Substitutions in a minibinder against PTS sugar transporter subunit IIA

The target is PTS sugar transporter subunit IIA.

Target sequence: MDLASIIDRERCCVLNEKSKTEIIIELANSLEDFSGPQLNGGPIDIEELKKELFYREQLMSTGLGLGLAVPHVRFSGVKSPIVIAGIQPAGISDYESLDGNPVNIVIMIIVGENQHKQHIRLLSMIASRLKDNDLKQALLSAKNGDEIYSLLAGGGQLND

Starting binder sequence: SEEEEEMMIEQIALILAFEARDMDEFMREALEEEEEIEEQAEEAVEEIERRAEEGEGEEEAEEAEEEAEEMEFYRKVLERLFELLAERMRRQQ

Predicted starting complex, target first:
Amino acid sequence: MDLASIIDRERCCVLNEKSKTEIIIELANSLEDFSGPQLNGGPIDIEELKKELFYREQLMSTGLGLGLAVPHVRFSGVKSPIVIAGIQPAGISDYESLDGNPVNIVIMIIVGENQHKQHIRLLSMIASRLKDNDLKQALLSAKNGDEIYSLLAGGGQLND
Amino acid sequence: SEEEEEMMIEQIALILAFEARDMDEFMREALEEEEEIEEQAEEAVEEIERRAEEGEGEEEAEEAEEEAEEMEFYRKVLERLFELLAERMRRQQ
């Protein structure tokens, strides 16, 4: 499994909002026009997606430490993973994380309800890639979604 | 650092264990994945050694080492997850 096969260039962005709630909404709203093969039937019900995301988040924060957060949800509206990457260079200070640091890198993960193996692999792979300080610093310096995508899609494979 | 890596592994394993609903099926899948990754890690080490002996490009060796690191991180997450799930099962008996 590699990020290049899962992440879309259009699902990478520099975040406009600075609070945890608004950033989760901003990332979820980016799927409003999504029409990829990952859908399970019709378009994503964005309001239901947000409801499920916030329900999951309030049970246990997805701030991993080291400036990384992975808001995620198992959602019946998809049958294969969707990953959305957002970078906030200014920091998200109200995103509760174990080490108390502000969150700068938010990787939203939406998986199908019966995709336990893919969920475990994806969460682990993202954390392993983003513990690399050089990659994190490059992401924080990225000026747009294209640069973010190139950094994330290129790190796991060298074949273009 | 090693301490920071251990923190991330623990947090990911806790998240995954918290989300587990079907303990028997989830533990079986986690155990099967741990075995598969262990085999892949051994193959990656052999490939790294083969490429070094044959003098293949530095870039290909770095790619293989990076992949091996990612698989080892994943293996540690699965190992910790399995420990947490097994502990939960003992407490429920």
């Amino acid at each position: 499994m590699d990020l290049a096969s899962i992440i879309d260039r259009e699902r990478c962005c520099v975040l406009n909002e600075k609070s945890k709630t608004e950033i989760i909404i901003e990332l979820a709203n980016s799927l409003e026009d999504f029409s990829g093969p990952q859908l399970n039937g019709g378009p994503i019900d964005i309001e239901e997606l947000k409801k499920e995301l916030f329900y999951r988040e309030q049970l246990m924060s997805t701030g991993l430490g080291l400036g990384l957060a992975v808001p995620h949800v198992r959602f019946s509206g998809v049958k294969s993973p969707i990953v959305i990457a957002g970078i906030q260079p200014a920091g998200i200070s109200d995103y509760e994380s174990l080490d108390g640091n502000p969150v700068n890198i938010v990787i939203m993960i939406i998986v199908g309800e019966n995709q336990h193996k893919q969920h475990i692999r994806l969460l682990s792979m993202i954390a392993s890639r983003l513990k690399d300080n050089d990659l994190k610093q490059a992401l924080l310096s990225a000026k747009n979604g294209d640069e973010i995508y190139s950094l994330l899609a290129g790190g796991g494979q060298l074949n273009d | 650092s090693e301490e920071e890596e251990e923190m991330m592994i623990e947090q990911i394993a806790l998240i995954l264990a918290f989300e587990a609903r079907d303990m028997d099926e989830f533990m079986r899948e986690a155990l099967e994945e741990e075995e598969e990754i262990e085999e892949q890690a051994e193959e990656a080490v052999e490939e790294i050694e083969r490429r070094a002996e044959e003098g293949e490009g530095e870039e290909e060796a770095e790619e293989a080492e990076e992949e091996a690191e990612e698989m080892e991180f994943y293996r540690k997450v699965l190992e910790r997850l399995f420990e947490l799930l097994a502990e939960r099962m003992r407490r429920q008996q």

All structures and binding effects described here are computed predictions, and experiments might show something different.

The first round changes binder glutamates 5 and 63 to alanine. Glu5, in helix 1, rests against target Lys131, and Glu63, in helix 3, against target Leu158. Computed binding holds level, so the starting sequence remains the working design. Ala5 still reaches Lys131, while Ala63 has no lasting partner, suggesting that the Leu158 contact contributes little.

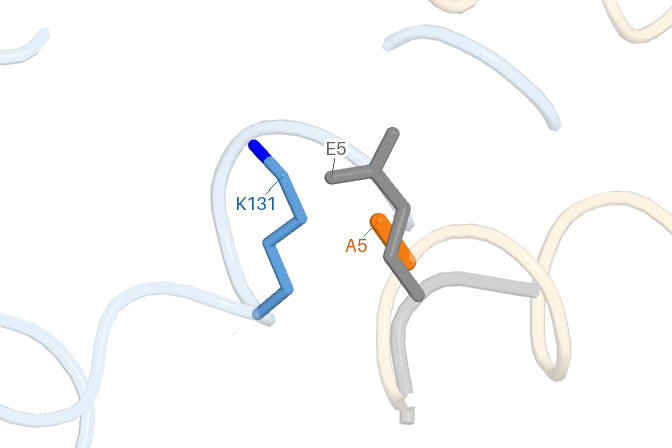
Binder glutamate 5 to alanine beside target Lys131, with the old side chain gray, the new one orange and the target residue blue. Only one of the repeated predictions is pictured each time, with dashes for its possible hydrogen bonds; the text follows the consensus of the predictions, so the two can differ.

Round two puts leucine in place of glutamine 11 and phenylalanine 18 in binder helix 1. Gln11 touches target Leu64, and Phe18 lies on target Leu59 and Met60. The pair is predicted to be tolerated but is not kept. The leucines preserve these contacts and Leu11 adds target Leu98, though neighbouring residues lose some packing. An aromatic ring appears unnecessary at position 18.

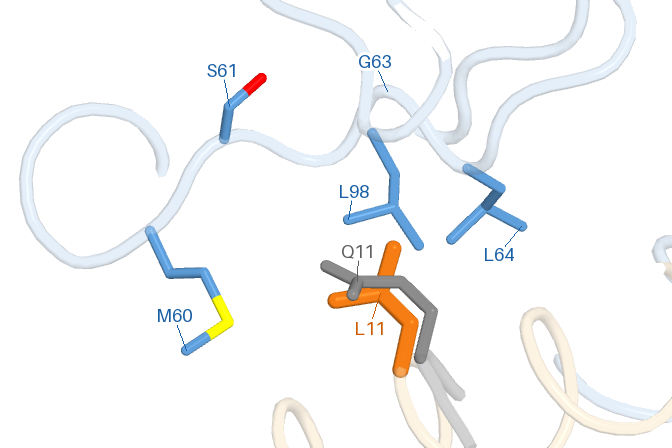
Binder glutamine 11 to leucine, with target Met60, Leu64 and Leu98.

Round three changes only binder glutamate 5, next to target Lys131, to alanine. Computed binding is essentially unchanged, and Glu5 stays. Alanine maintains the contact, and since the glutamate makes no salt bridge there, its charge is probably dispensable.

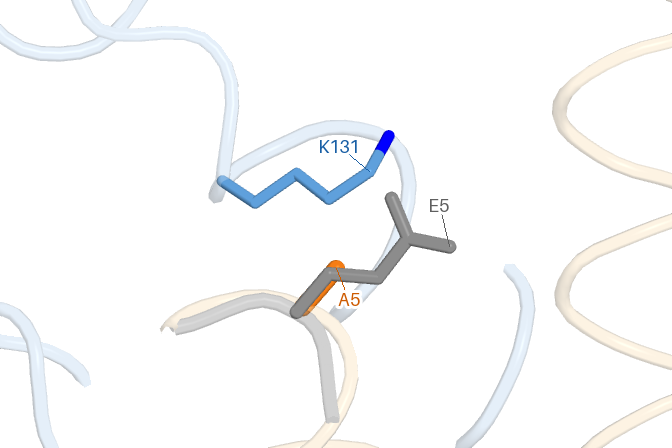
Binder glutamate 5 to alanine, with target Lys131.

Round four combines binder isoleucine 12 to tyrosine with glutamate 33 to leucine. Ile12, in helix 1, sits among target Leu64, Leu123 and Ala127, while Glu33, in helix 2, forms salt bridges with target Lys117 and Arg121. Computed binding goes down sharply, and the pair is dropped. The binder can no longer be placed reliably on the target. A bulky, hydroxyl-bearing ring may not fit the nonpolar site, or the salt bridges may be missed; this round alone cannot say which.

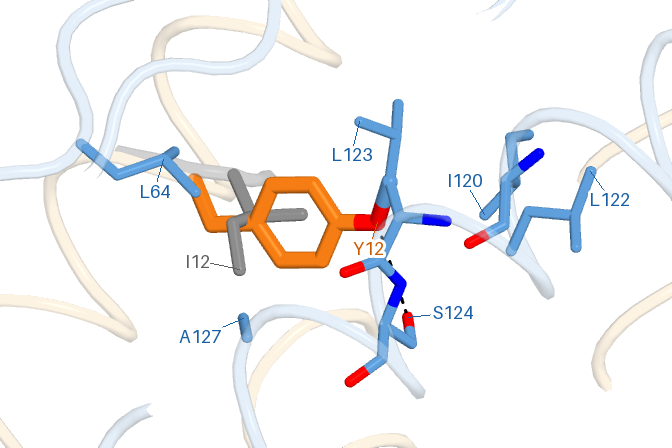
Binder isoleucine 12 to tyrosine, with target Leu64, Leu123 and Ala127.

In round five, phenylalanine 73 becomes glycine and tyrosine 74 becomes phenylalanine in binder helix 3. Phe73 covers target Ser124, Ala127, Ser128 and Lys131, and Tyr74 meets target Ile120, Arg121 and Ser124. The combination is predicted to be damaging and is set aside. Gly73 only grazes Ser128, and Phe74 shifts to target Met125 and Ser128. Glycine removes a broad packing surface and tends to weaken helices, a plausible cause, although the substitutions are not separated.

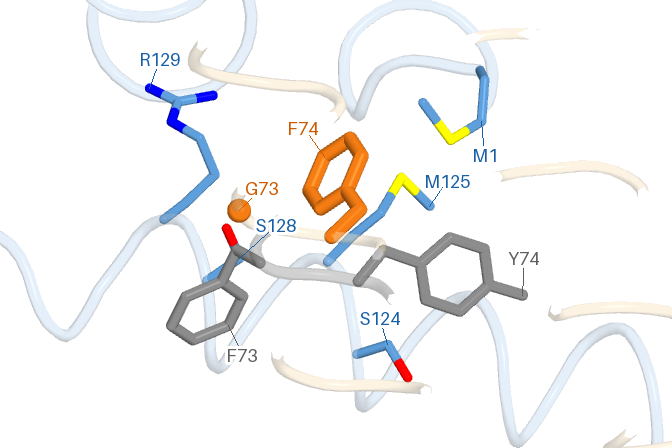
Binder phenylalanine 73 to glycine and tyrosine 74 to phenylalanine, the old binder overlaid on the new pose, with target Ser124, Met125 and Ser128.

Round six changes binder isoleucine 15 to phenylalanine and tyrosine 74 to glutamate. Ile15, in helix 1, touches only target Met60; Tyr74 lies against target Ile120, Arg121 and Ser124. Computed binding goes up, and both substitutions enter the working design. Phe15 reaches target Met60, Ser61, Thr62, Leu64, Val70 and His72. Glu74 retains Arg121 and Ser124, while binder Leu78 takes up Ile120. The ring probably fills a largely nonpolar hollow, though an acid near Arg121 may also help.

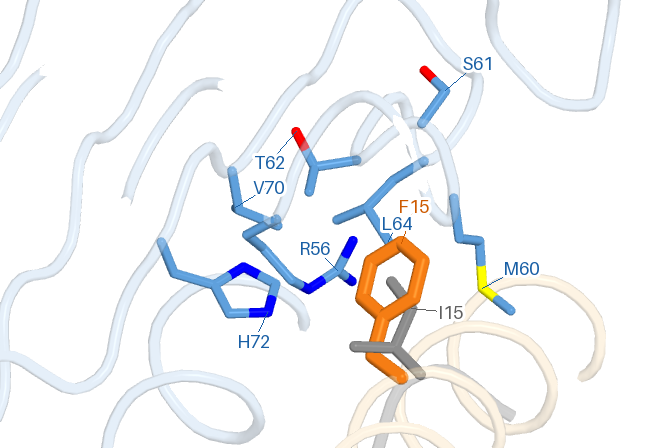
Binder isoleucine 15 to phenylalanine, with target Met60, Thr62, Leu64, Val70 and His72.

Round seven shortens binder glutamate 70, a helix 3 residue salt-bridged to target Arg129, to aspartate. This is predicted to be tolerated, with no gain to carry forward. Asp70 keeps the bridge and hydrogen-bonds to target Ser128, so either length of acid seems to fit.

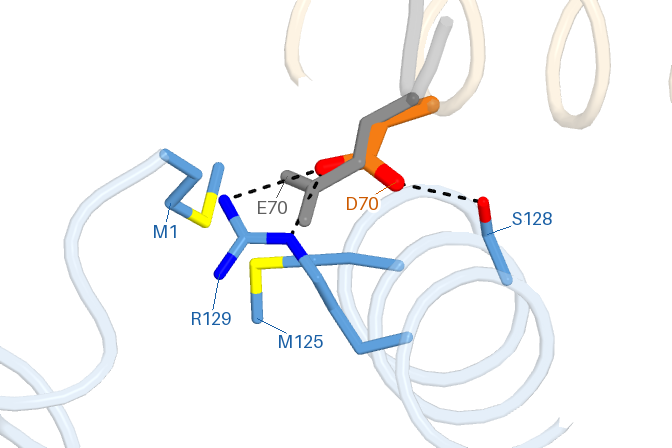
Binder glutamate 70 to aspartate, with target Met125, Ser128 and Arg129.

Round eight takes glutamate 4 to arginine and glutamate 19 to glutamine in binder helix 1. Glu4 rests on target Leu66. Glu19 pairs with the charge of target Arg56 and hydrogen-bonds to target His72 and His119. The prediction is severely damaging, and both glutamates stay. Arg4 still touches Leu66, but Gln19 trades the whole network for a backbone hydrogen bond with target Arg74. Losing the charge at position 19 is the likelier cause, although the reversal at position 4 may contribute.

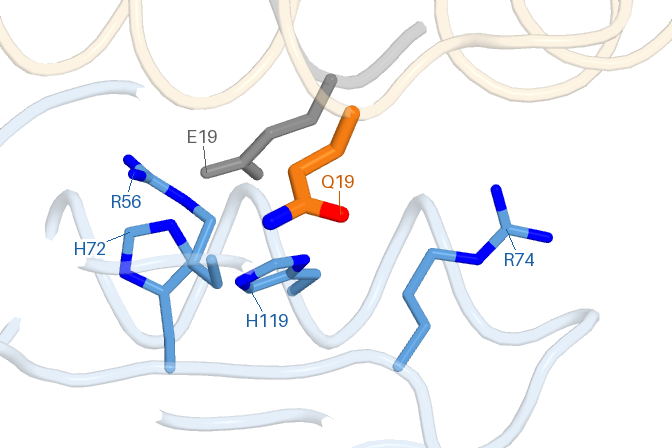
Binder glutamate 19 to glutamine, with target Arg56, His72, Arg74 and His119.

Round nine changes binder phenylalanine 26 to tyrosine and glutamate 74 to threonine. Phe26, in helix 2, contacts target His116 and Ile120, and Glu74 contacts target Arg121 and Ser124. Together they are predicted to be advantageous and are adopted. Tyr26 keeps His116 and Thr74 keeps Ser124, while Arg121 now meets binder Ile37 and hydrogen-bonds to binder Gln40. The smaller threonine may let that arginine settle against helix 2, but neither substitution can be credited alone.

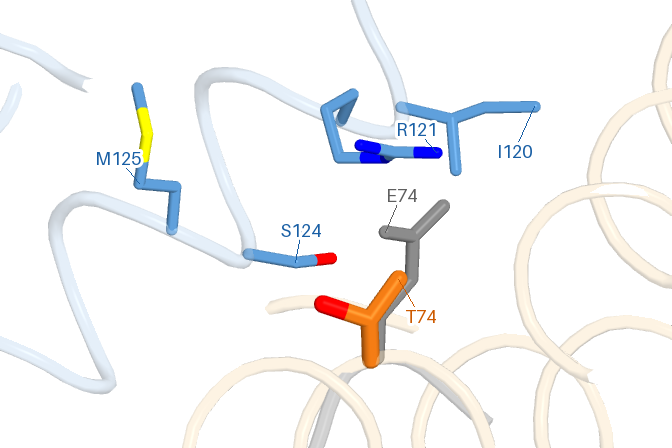
Binder glutamate 74 to threonine, with target Ile120, Arg121 and Ser124.

Round ten tries binder glutamate 33 to leucine by itself. Glu33 now lies along target Lys117 and Arg121, forming a salt bridge with the latter. Computed binding goes up, and Leu33 joins the working design. It touches both residues and adds target Ile120, which binder Tyr26 also reaches. Covering Ile120 and the hydrocarbon stems of the basic side chains apparently outweighs the salt bridge. This points to Tyr12 as the problem in round four, although the surrounding sequence has since changed.

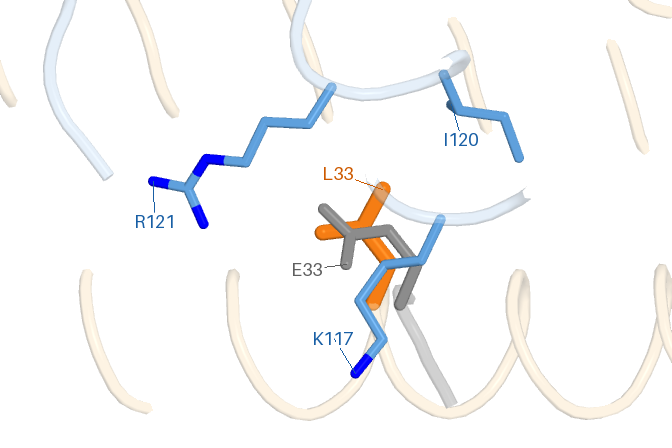
Binder glutamate 33 to leucine, with target Lys117, Ile120 and Arg121.

Round eleven changes binder serine 1, at the chain's tip and without a stable target contact, to glycine. Computed binding stays about the same, and serine is retained. Glycine finds no partner either, which probably explains the indifference.

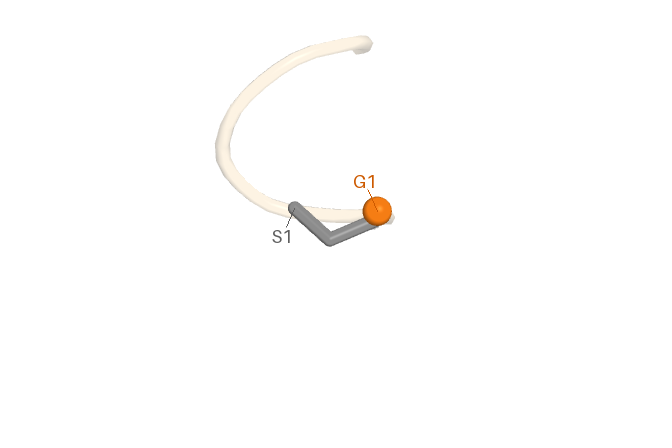
Binder serine 1 to glycine, with no target residue near enough to show.

Round twelve pairs binder aspartate 22 to glutamine with leucine 78 to isoleucine. Asp22, in a loop, brushes target Asn114 and His116; Leu78, in helix 3, leans on target Ile120. Computed binding goes down steeply, and neither is kept. Gln22 has no persistent contact and Ile78 still meets Ile120, so the contacts do not explain a loss this large. Altered loop shape or helix packing is possible.

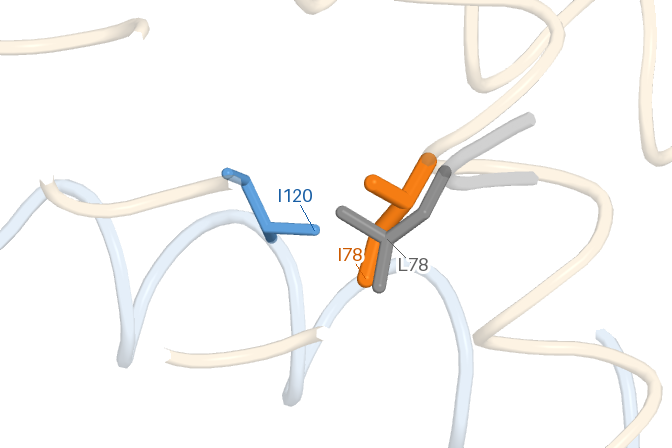
Binder leucine 78 to isoleucine, with target Ile120.

Round thirteen changes binder glutamine 11, which touches target Leu64, to alanine, and glutamate 59, a helix 3 residue without a regular target partner, to arginine. The pair is predicted to be tolerated, leaving the working design as it is. Ala11 skims target Leu64 and Leu98, and Arg59 skims target Leu158 and Asp160. Both positions appear peripheral.

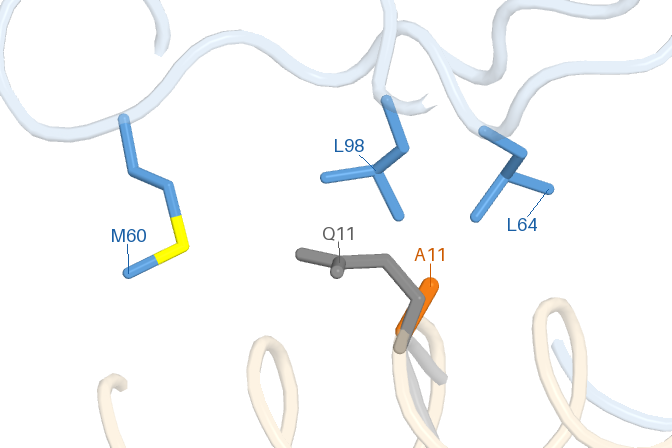
Binder glutamine 11 to alanine, with target Met60, Leu64 and Leu98.

In round fourteen, binder valine 77, in helix 3 and just within reach of target Ser124, becomes tyrosine. The substitution is predicted to be highly damaging and is discarded. Tyr77 presses on Ser124 and target Ile120 and hydrogen-bonds to the Ile120 backbone. However, binder Leu78 loses Ile120, and binder Glu19 loses its hydrogen bond to target His119. That bond also disappears in round thirteen without evident cost, so crowding around Ile120 is the more likely explanation.

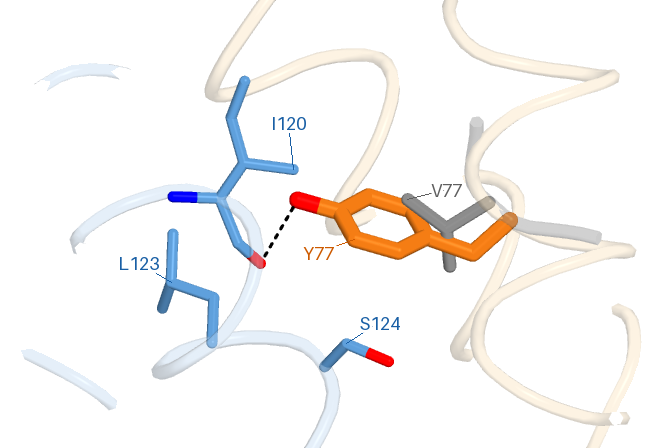
Binder valine 77 to tyrosine, with target Ile120, Leu123 and Ser124.

Round fifteen changes binder glutamate 19, the partner of target Arg56, His72 and His119, to aspartate. Computed binding hardly moves, and Glu19 remains. Asp19 preserves the Arg56 salt bridge and His72 hydrogen bond, while touching His119 without bonding to it. Set beside round eight, this suggests that charge matters more than length here.

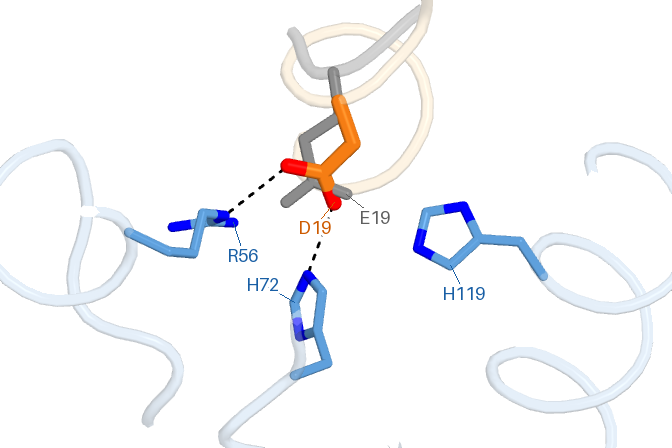
Binder glutamate 19 to aspartate, with target Arg56, His72 and His119.

The best design overall is the working design from round ten, carrying Phe15, Tyr26, Leu33 and Thr74. Its interface is modelled with confidence, and its computed binding is far above that of the start.

Final binder sequence: SEEEEEMMIEQIALFLAFEARDMDEYMREALELEEEIEEQAEEAVEEIERRAEEGEGEEEAEEAEEEAEEMEFTRKVLERLFELLAERMRRQQ

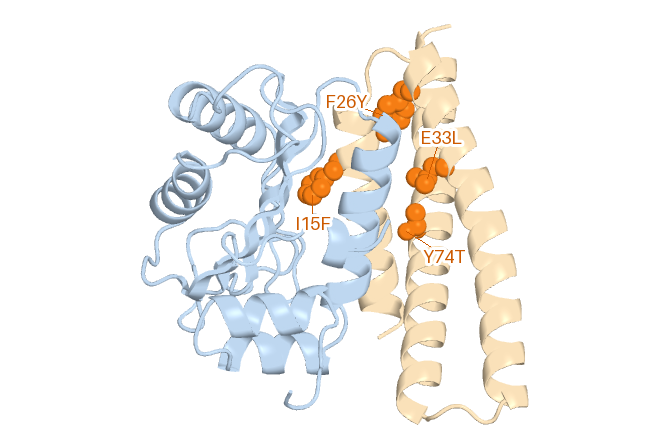
The whole final complex, with the target pale blue, the binder pale orange and side chains that differ from the start as orange spheres.

Against this target, the predictions favor nonpolar packing beside an acidic anchor. In binder helix 1, that means a compact aliphatic residue at position 12, phenylalanine at 15 near target Met60, Leu64 and Val70, and glutamate or aspartate at 19 facing target Arg56 and His72. Around target Ile120 they favor binder Leu33, the only gain shown in isolation, along with Tyr26 and Thr74 as a pair. They also favor retaining binder Phe73 across target Ser124 to Lys131. Binder positions 1, 5, 11, 18, 59, 63 and 70 accept the replacements tried. The predictions argue against tyrosine at 77 and, less certainly because the substitutions come in pairs, against tyrosine at 12, a neutral residue at 19, glycine at 73, and disturbing Asp22 and Leu78.